# A minibinder against the helical surface of GemA

The binder covers a largely helical surface of the regulatory protein GemA, where aromatic side chains lie among arginines and small residues, with a loop along one edge. The binder has 72 residues and meets this surface with its second and third helices. The structures and all effects on binding described here come from computation, not experiment.

Target sequence: MNLNTVINIAKGQIGMAEDDYRAMLERVTGKASLKLMTDRQKTAVLDEMKRMGFQKTGGKRAPAARRDVRYCHVLWGLLHKAGVANVAGAKGLNAFIRSRYGAAWGAVPIDIDRMTDAKQISTVIEALQAWCKRHNIPTELPREGDRK

Starting binder sequence: NSEAEKAFEKMISKAESMLASAPSGEISDEILDFAERNLPTITLPIEEGKFSSELMSRAQEVYDLMQRVLDQ

Folding the sequences together gives this model.
């Protein structure tokens, strides 16, 4: 078993910031890098990550790296929870984007988490916000509390 | 024809009825919601050419109208 590979997958699924990840490594093992760890130490790291809770709702994917993409997922979740969007989660969001924009944008990634064109992502946000507004769903995020 | 084709044709008929006034610019929130909700459901059968040629042609016209409505 390749413990480094499993730990890297777990890091991605949890979505840990690098500082938090290294702090966790030091707390559990006394070491800030996997390179210096024994297999017993790596097992202890993985056990701690399991206690921190892998992505329990989907299990496959960490939150998207881009803030704008994460916001698309939040908006889609609100629409589905309200009964407006028919299909939950990334499956529904990806299908919406592909059906709505695939012809116009050409090579749209199958998975929104792989999109990198900020203008395209902004267009999706605006569409989802307009859809929410028509159903009186609040879309405000706490911007004043956001240090970034 | 299968139950799936009958259900799809029924949805296309409903869409044709709801979108009948869309080319004239009468676009309600109900029409926008219907288009946004149903685009994914329509797109895959069109891409696969899953049902009769006549039904697929009707579905393509509905898809194009939905996109025009949403581009307003």

Every substitution is made on the binder. Each design is compared with the reference, meaning the best design so far, which at first is the starting sequence.

## The helical face from A95 to R134

Summary for P40K: a predicted setback. Binder P40, in helix 2, rests against target A95 and S99, and with lysine there the binder has no reliable placement. A long, charged side chain may suit this close approach to the target helix less well than a compact ring.

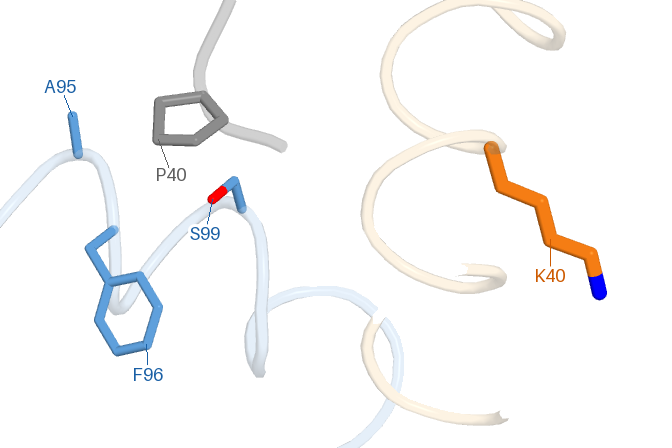
P40K laid onto the reference pose near target A95, F96 and S99, with the old side chain gray, the new one orange and target residues blue. Each close-up shows one of several predicted models, with close polar atoms joined by dashes; some don't hold up in repeat predictions, and the text doesn't count them.

L70H is predicted to be unfavorable for binding. In helix 3, binder L70 lies against target R100 and hydrogen bonds to it through the backbone. The histidine design gives no dependable pose. Since histidine offers the same backbone, the likelier cost is the loss of a nonpolar partner for the arginine's hydrocarbon stem.

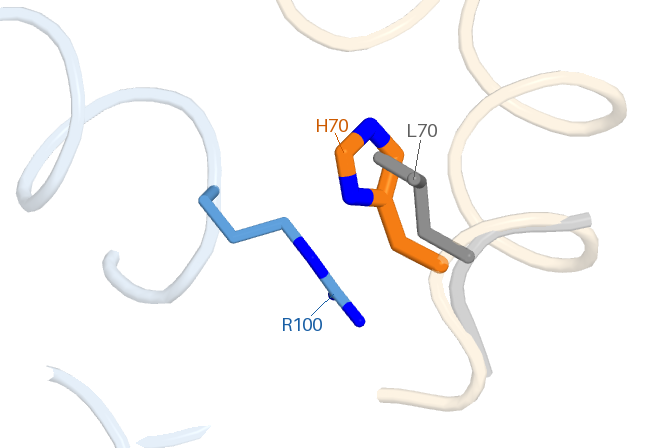
L70H laid onto the reference pose beside target R100.

With L32F on the binder, predicted affinity decreases relative to the reference. L32, in helix 2, touches target R134, while the phenylalanine design cannot be placed with confidence. Both side chains are hydrophobic, so the size or rigidity of the ring may be the difficulty.

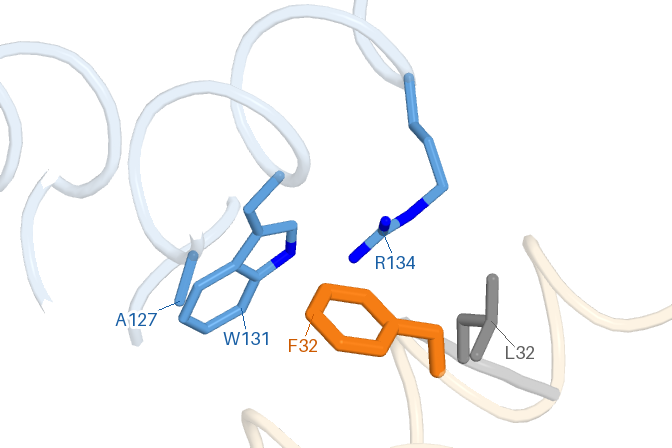
L32F laid onto the reference pose near target A127, W131 and R134.

Summary for L39Q: a setback in modelled binding. Binder L39 reaches from helix 2 to target R100, and the glutamine design has no settled pose. As at position 70, the result suggests that a leucine serves better beside this arginine than a more polar residue.

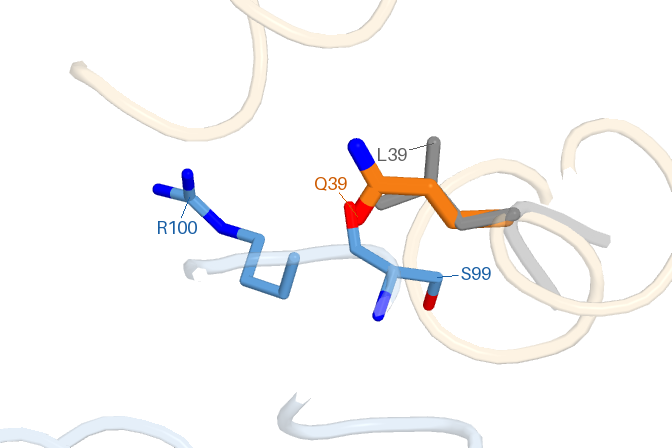
L39Q laid onto the reference pose near target S99 and R100.

## Backbone groups at G83, V84, S99 and R100

P23K with Y63F is computed to be unfavorable for binding. Binder P23 sits in a loop without lasting target contact, whereas Y63, in helix 3, hydrogen bonds to the backbone of target S99. Phenylalanine lacks the hydroxyl for that bond, and replacing proline could loosen the loop. The pose is uncertain, and the two effects cannot be separated.

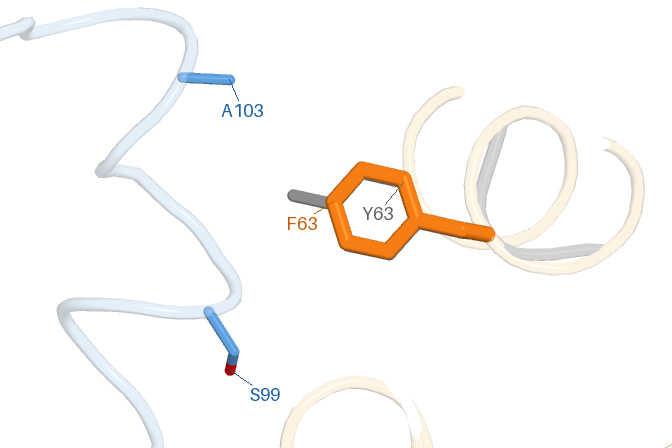
Y63F laid onto the reference pose near target S99 and A103.

With R37L on the binder, expected affinity falls below that of the reference. R37, in helix 2, hydrogen bonds to the backbone of target G83 and V84 and leans against V84. The variant has no trustworthy pose. Leucine's side chain cannot donate hydrogen bonds, so the binder plausibly loses a tie to the target loop.

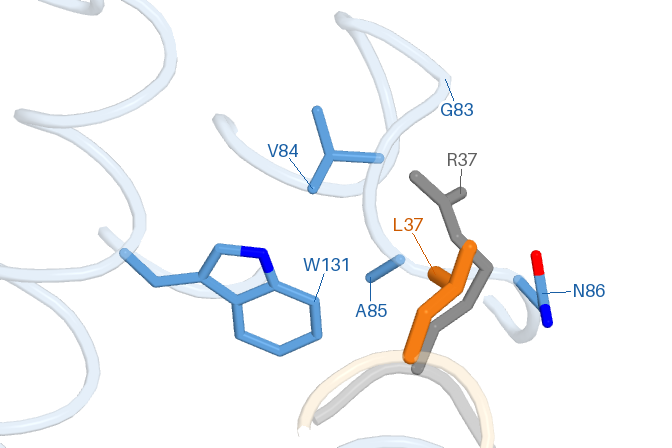
R37L laid onto the reference pose beside target G83, V84, A85, N86 and W131.

Summary for Q67N: a predicted setback. Binder Q67, in helix 3, hydrogen bonds to the backbone of target S99 and R100, and also bonds to and lies along the R100 side chain. Asparagine keeps the amide but is one methylene shorter. No reliable pose emerges, perhaps because the amide falls short in this arrangement of the helices.

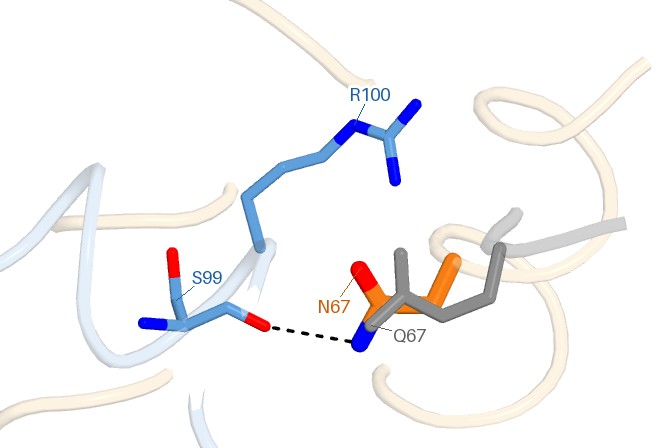
Q67N with target S99 and R100.

## F96, W131 and the surrounding polar contacts

E36M is predicted to be strongly favorable for binding. Binder E36, in helix 2, lies against target F96 and W131, hydrogen bonds to W131 and forms a salt bridge with R134. Methionine gives up the polar interactions and keeps contact with both rings. The likely explanation is that stripping water from a carboxylate beside these aromatics costs more than its bonds return, whereas a flexible, nonpolar side chain fits at little cost. The E36M design becomes the reference.

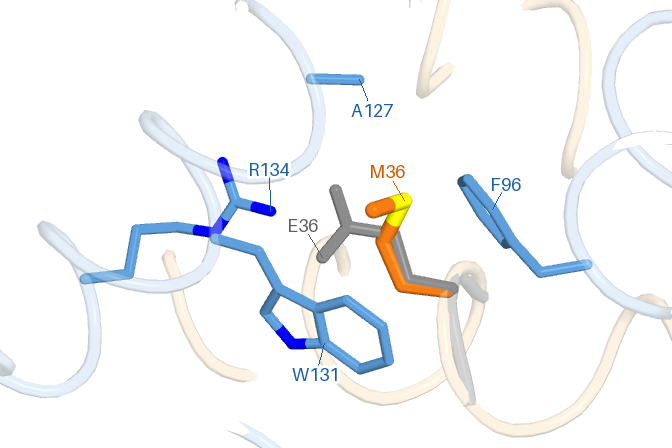
E36M with target F96, A127, W131 and R134.

With D29Y and D71L on the binder, predicted affinity drops far below the new reference. D29, in helix 2, touches target R134, and D71, in helix 3, forms a salt bridge with target R100. The variant cannot be positioned reliably. Each substitution removes a negative charge beside an arginine, which may explain the loss, though neither is tested alone.

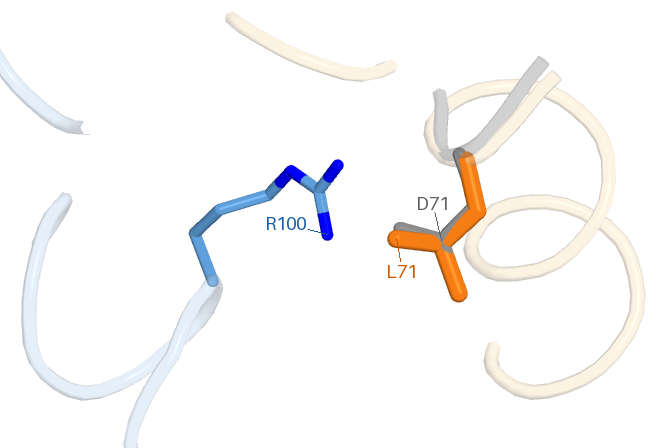
D71L laid onto the reference pose beside target R100.

Summary for Q67N, now with M36 present: a large predicted setback. In this reference, binder Q67 lies against target R100 and hydrogen bonds to its backbone and side chain. The asparagine design again lacks a dependable pose, so methionine at position 36 does not appear sufficient to accommodate the shorter amide.

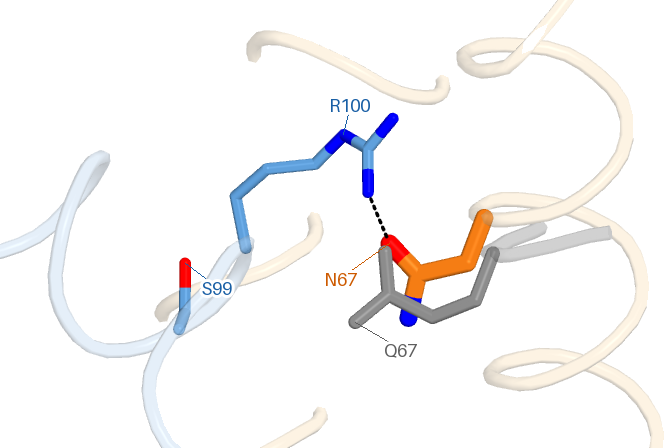
Q67N in the M36 background, with target S99 and R100.

D33W with R37Y is modelled as strongly unfavorable for binding. Binder D33, in helix 2, hydrogen bonds to target W131 and H135, while R37 retains its G83 and V84 contacts and here also bonds to target N86. With both replaced, the placement is uncertain. The bulky rings may disrupt these bonds or crowd the interface, but the share of each substitution is unknown.

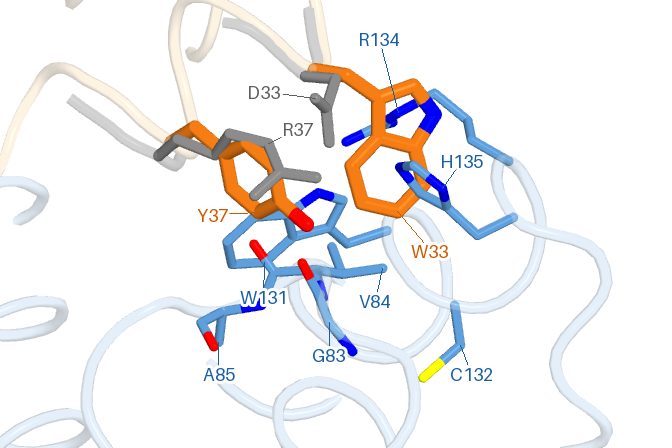
D33W and R37Y laid onto the reference pose near target G83, V84, W131, R134 and H135.

## Where helices 2 and 3 meet S99

With T43Q on the binder, computed affinity decreases sharply relative to the reference. T43, in helix 2, sits against target S99, and the glutamine design yields no convincing pose. The longer side chain may lack room in the way this reference sits on the target.

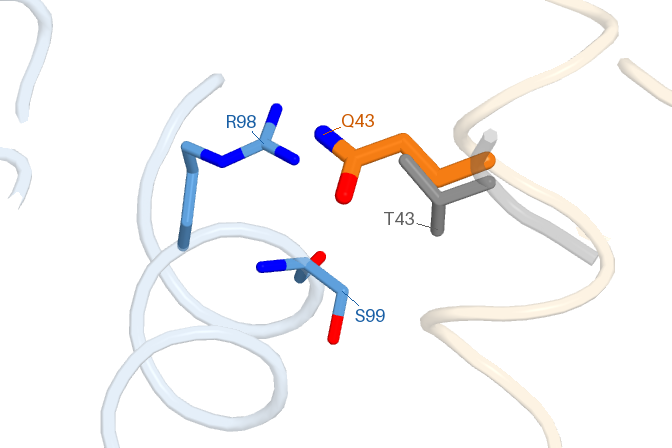
T43Q with target R98 and S99.

Summary for Y63I with Q67N: a large predicted improvement. Binder I63 only grazes target S99, giving up the tyrosine's bond to its backbone. N67 now bonds to that backbone, where Q67 bonds to the backbone of R100, and it keeps the hydrogen bond and contact with the R100 side chain. Helix 2 changes its contacts too: binder L39 gains target F96 and S99, and P40 trades target A95 and S99 for W76.

Q67N alone does badly against the same reference, so its effect depends on position 63. The smaller isoleucine may let the binder settle differently and free the S99 backbone for asparagine. Y63I is not tested alone, and both substitutions join E36M in the reference.

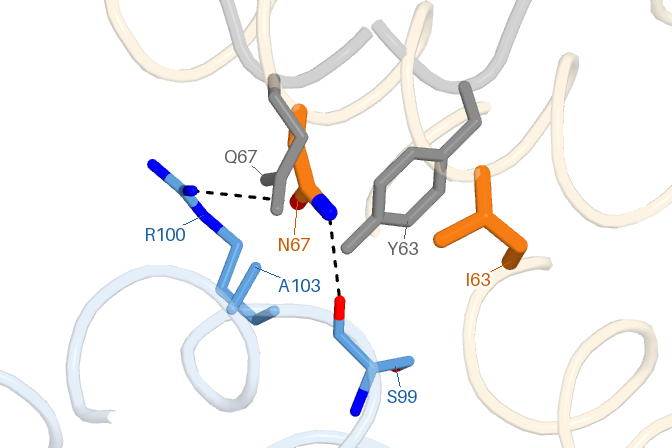
Y63I and Q67N with target S99, R100 and A103.

M36E with T43N is expected to be strongly unfavorable for binding. Binder M36 here touches target F96, A127 and W131. Glutamate recovers the W131 hydrogen bond and R134 salt bridge but loses F96 and A127. At binder position 43, asparagine keeps target S99 and loses A95. New contacts from the R37 backbone to target N86 and from P40 to target A95 do not compensate. The result agrees with the earlier preference for methionine, although T43N may contribute.

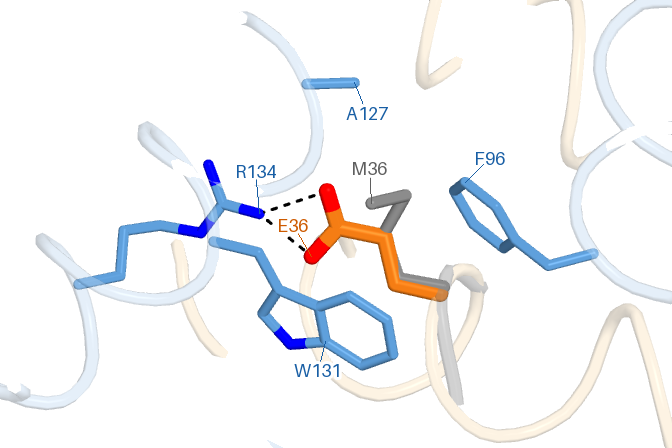
M36E with target F96, A127, W131 and R134.

## Around R98 and away from the interface

With E47Q on the binder, modelled affinity decreases relative to the reference. E47, in helix 2, lies against target R98 and forms a salt bridge with it, whereas glutamine makes only a hydrogen bond. The two side chains are similar in size, which points to the negative charge as the useful feature.

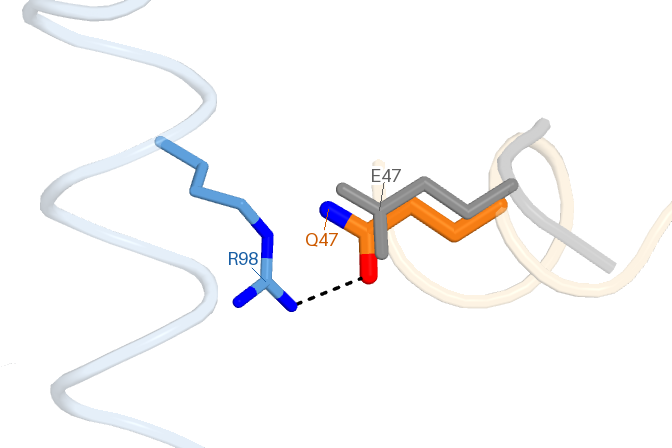
E47Q with target R98.

Summary for T43Q, now alongside I63 and N67: a predicted improvement. Binder T43 touches target A95 and S99. Q43 touches only S99, and binder P40 regains A95. The same substitution is a large setback before the helix 3 changes, so those may have made room for it. The contacts alone do not clearly explain the gain. T43Q is carried into the reference.

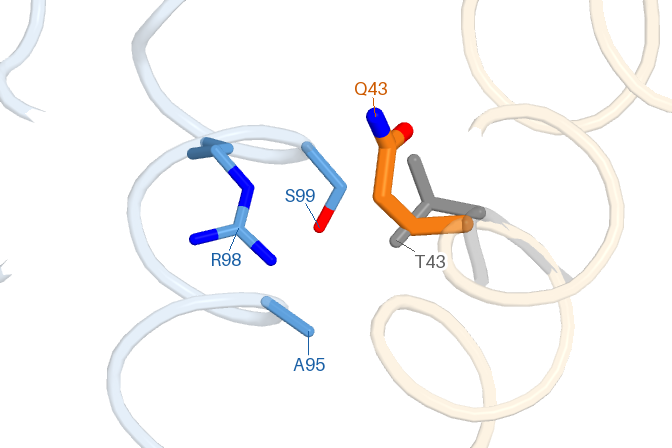
T43Q in the I63 and N67 background, with target A95, R98 and S99.

S57A is predicted to be about neutral for binding. Neither serine nor alanine at this helix 3 position makes persistent contact with the target, which fits the lack of effect. The reference keeps S57.

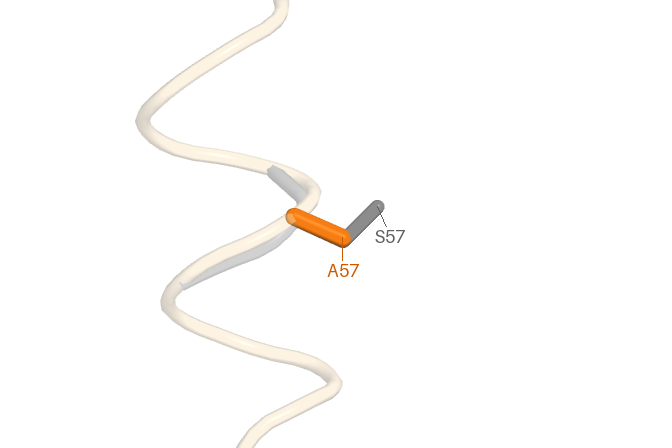
S57A with the old binder laid onto the new pose and no target residue close enough to draw.

## The interface as a whole

The best design carries E36M, T43Q, Y63I and Q67N. Its predicted binding is far better than that of the starting design, and its interface is modelled with confidence.

Final binder sequence: NSEAEKAFEKMISKAESMLASAPSGEISDEILDFAMRNLPTIQLPIEEGKFSSELMSRAQEVIDLMNRVLDQ

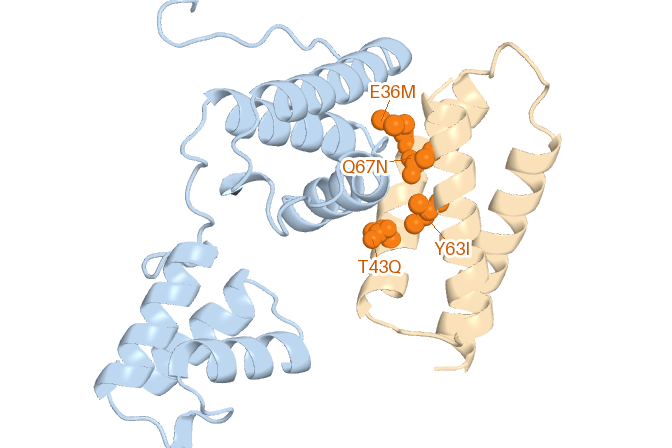
The whole final complex, with the target pale blue, the binder pale orange and the side chains that differ from the start as orange spheres.

The predictions favor a nonpolar center on binder helix 2: methionine at 36 against target F96 and W131, leucine at 39 against F96, S99 and R100, and a compact proline at 40 among W76, V87, A95 and F96. Binder L44 extends this surface to target K91 and A95, though it is never varied.

Around that center they favor matched polar groups. Binder D33 bonds to target W131 and H135, and binder R37 holds the target loop at G83, V84 and N86. The binder's acidic D29, E47 and D71 face target R134, R98 and R100 respectively, with the most direct evidence for charge at 47. At target S99 and R100, the preferred binder arrangement is isoleucine at 63 with asparagine at 67, and leucine retained at 70. Glutamine at 43 helps only in the design that already has I63 and N67.

The predictions argue against glutamate at 36 despite its salt bridge, lysine at 40, phenylalanine at 32, the polar replacements tried at 39 and 70, and hydrophobic replacements for the surrounding charged residues. They also disfavor N67 or Q43 while Y63 remains, so a substitution rejected near target S99 deserves another look once its neighbors change.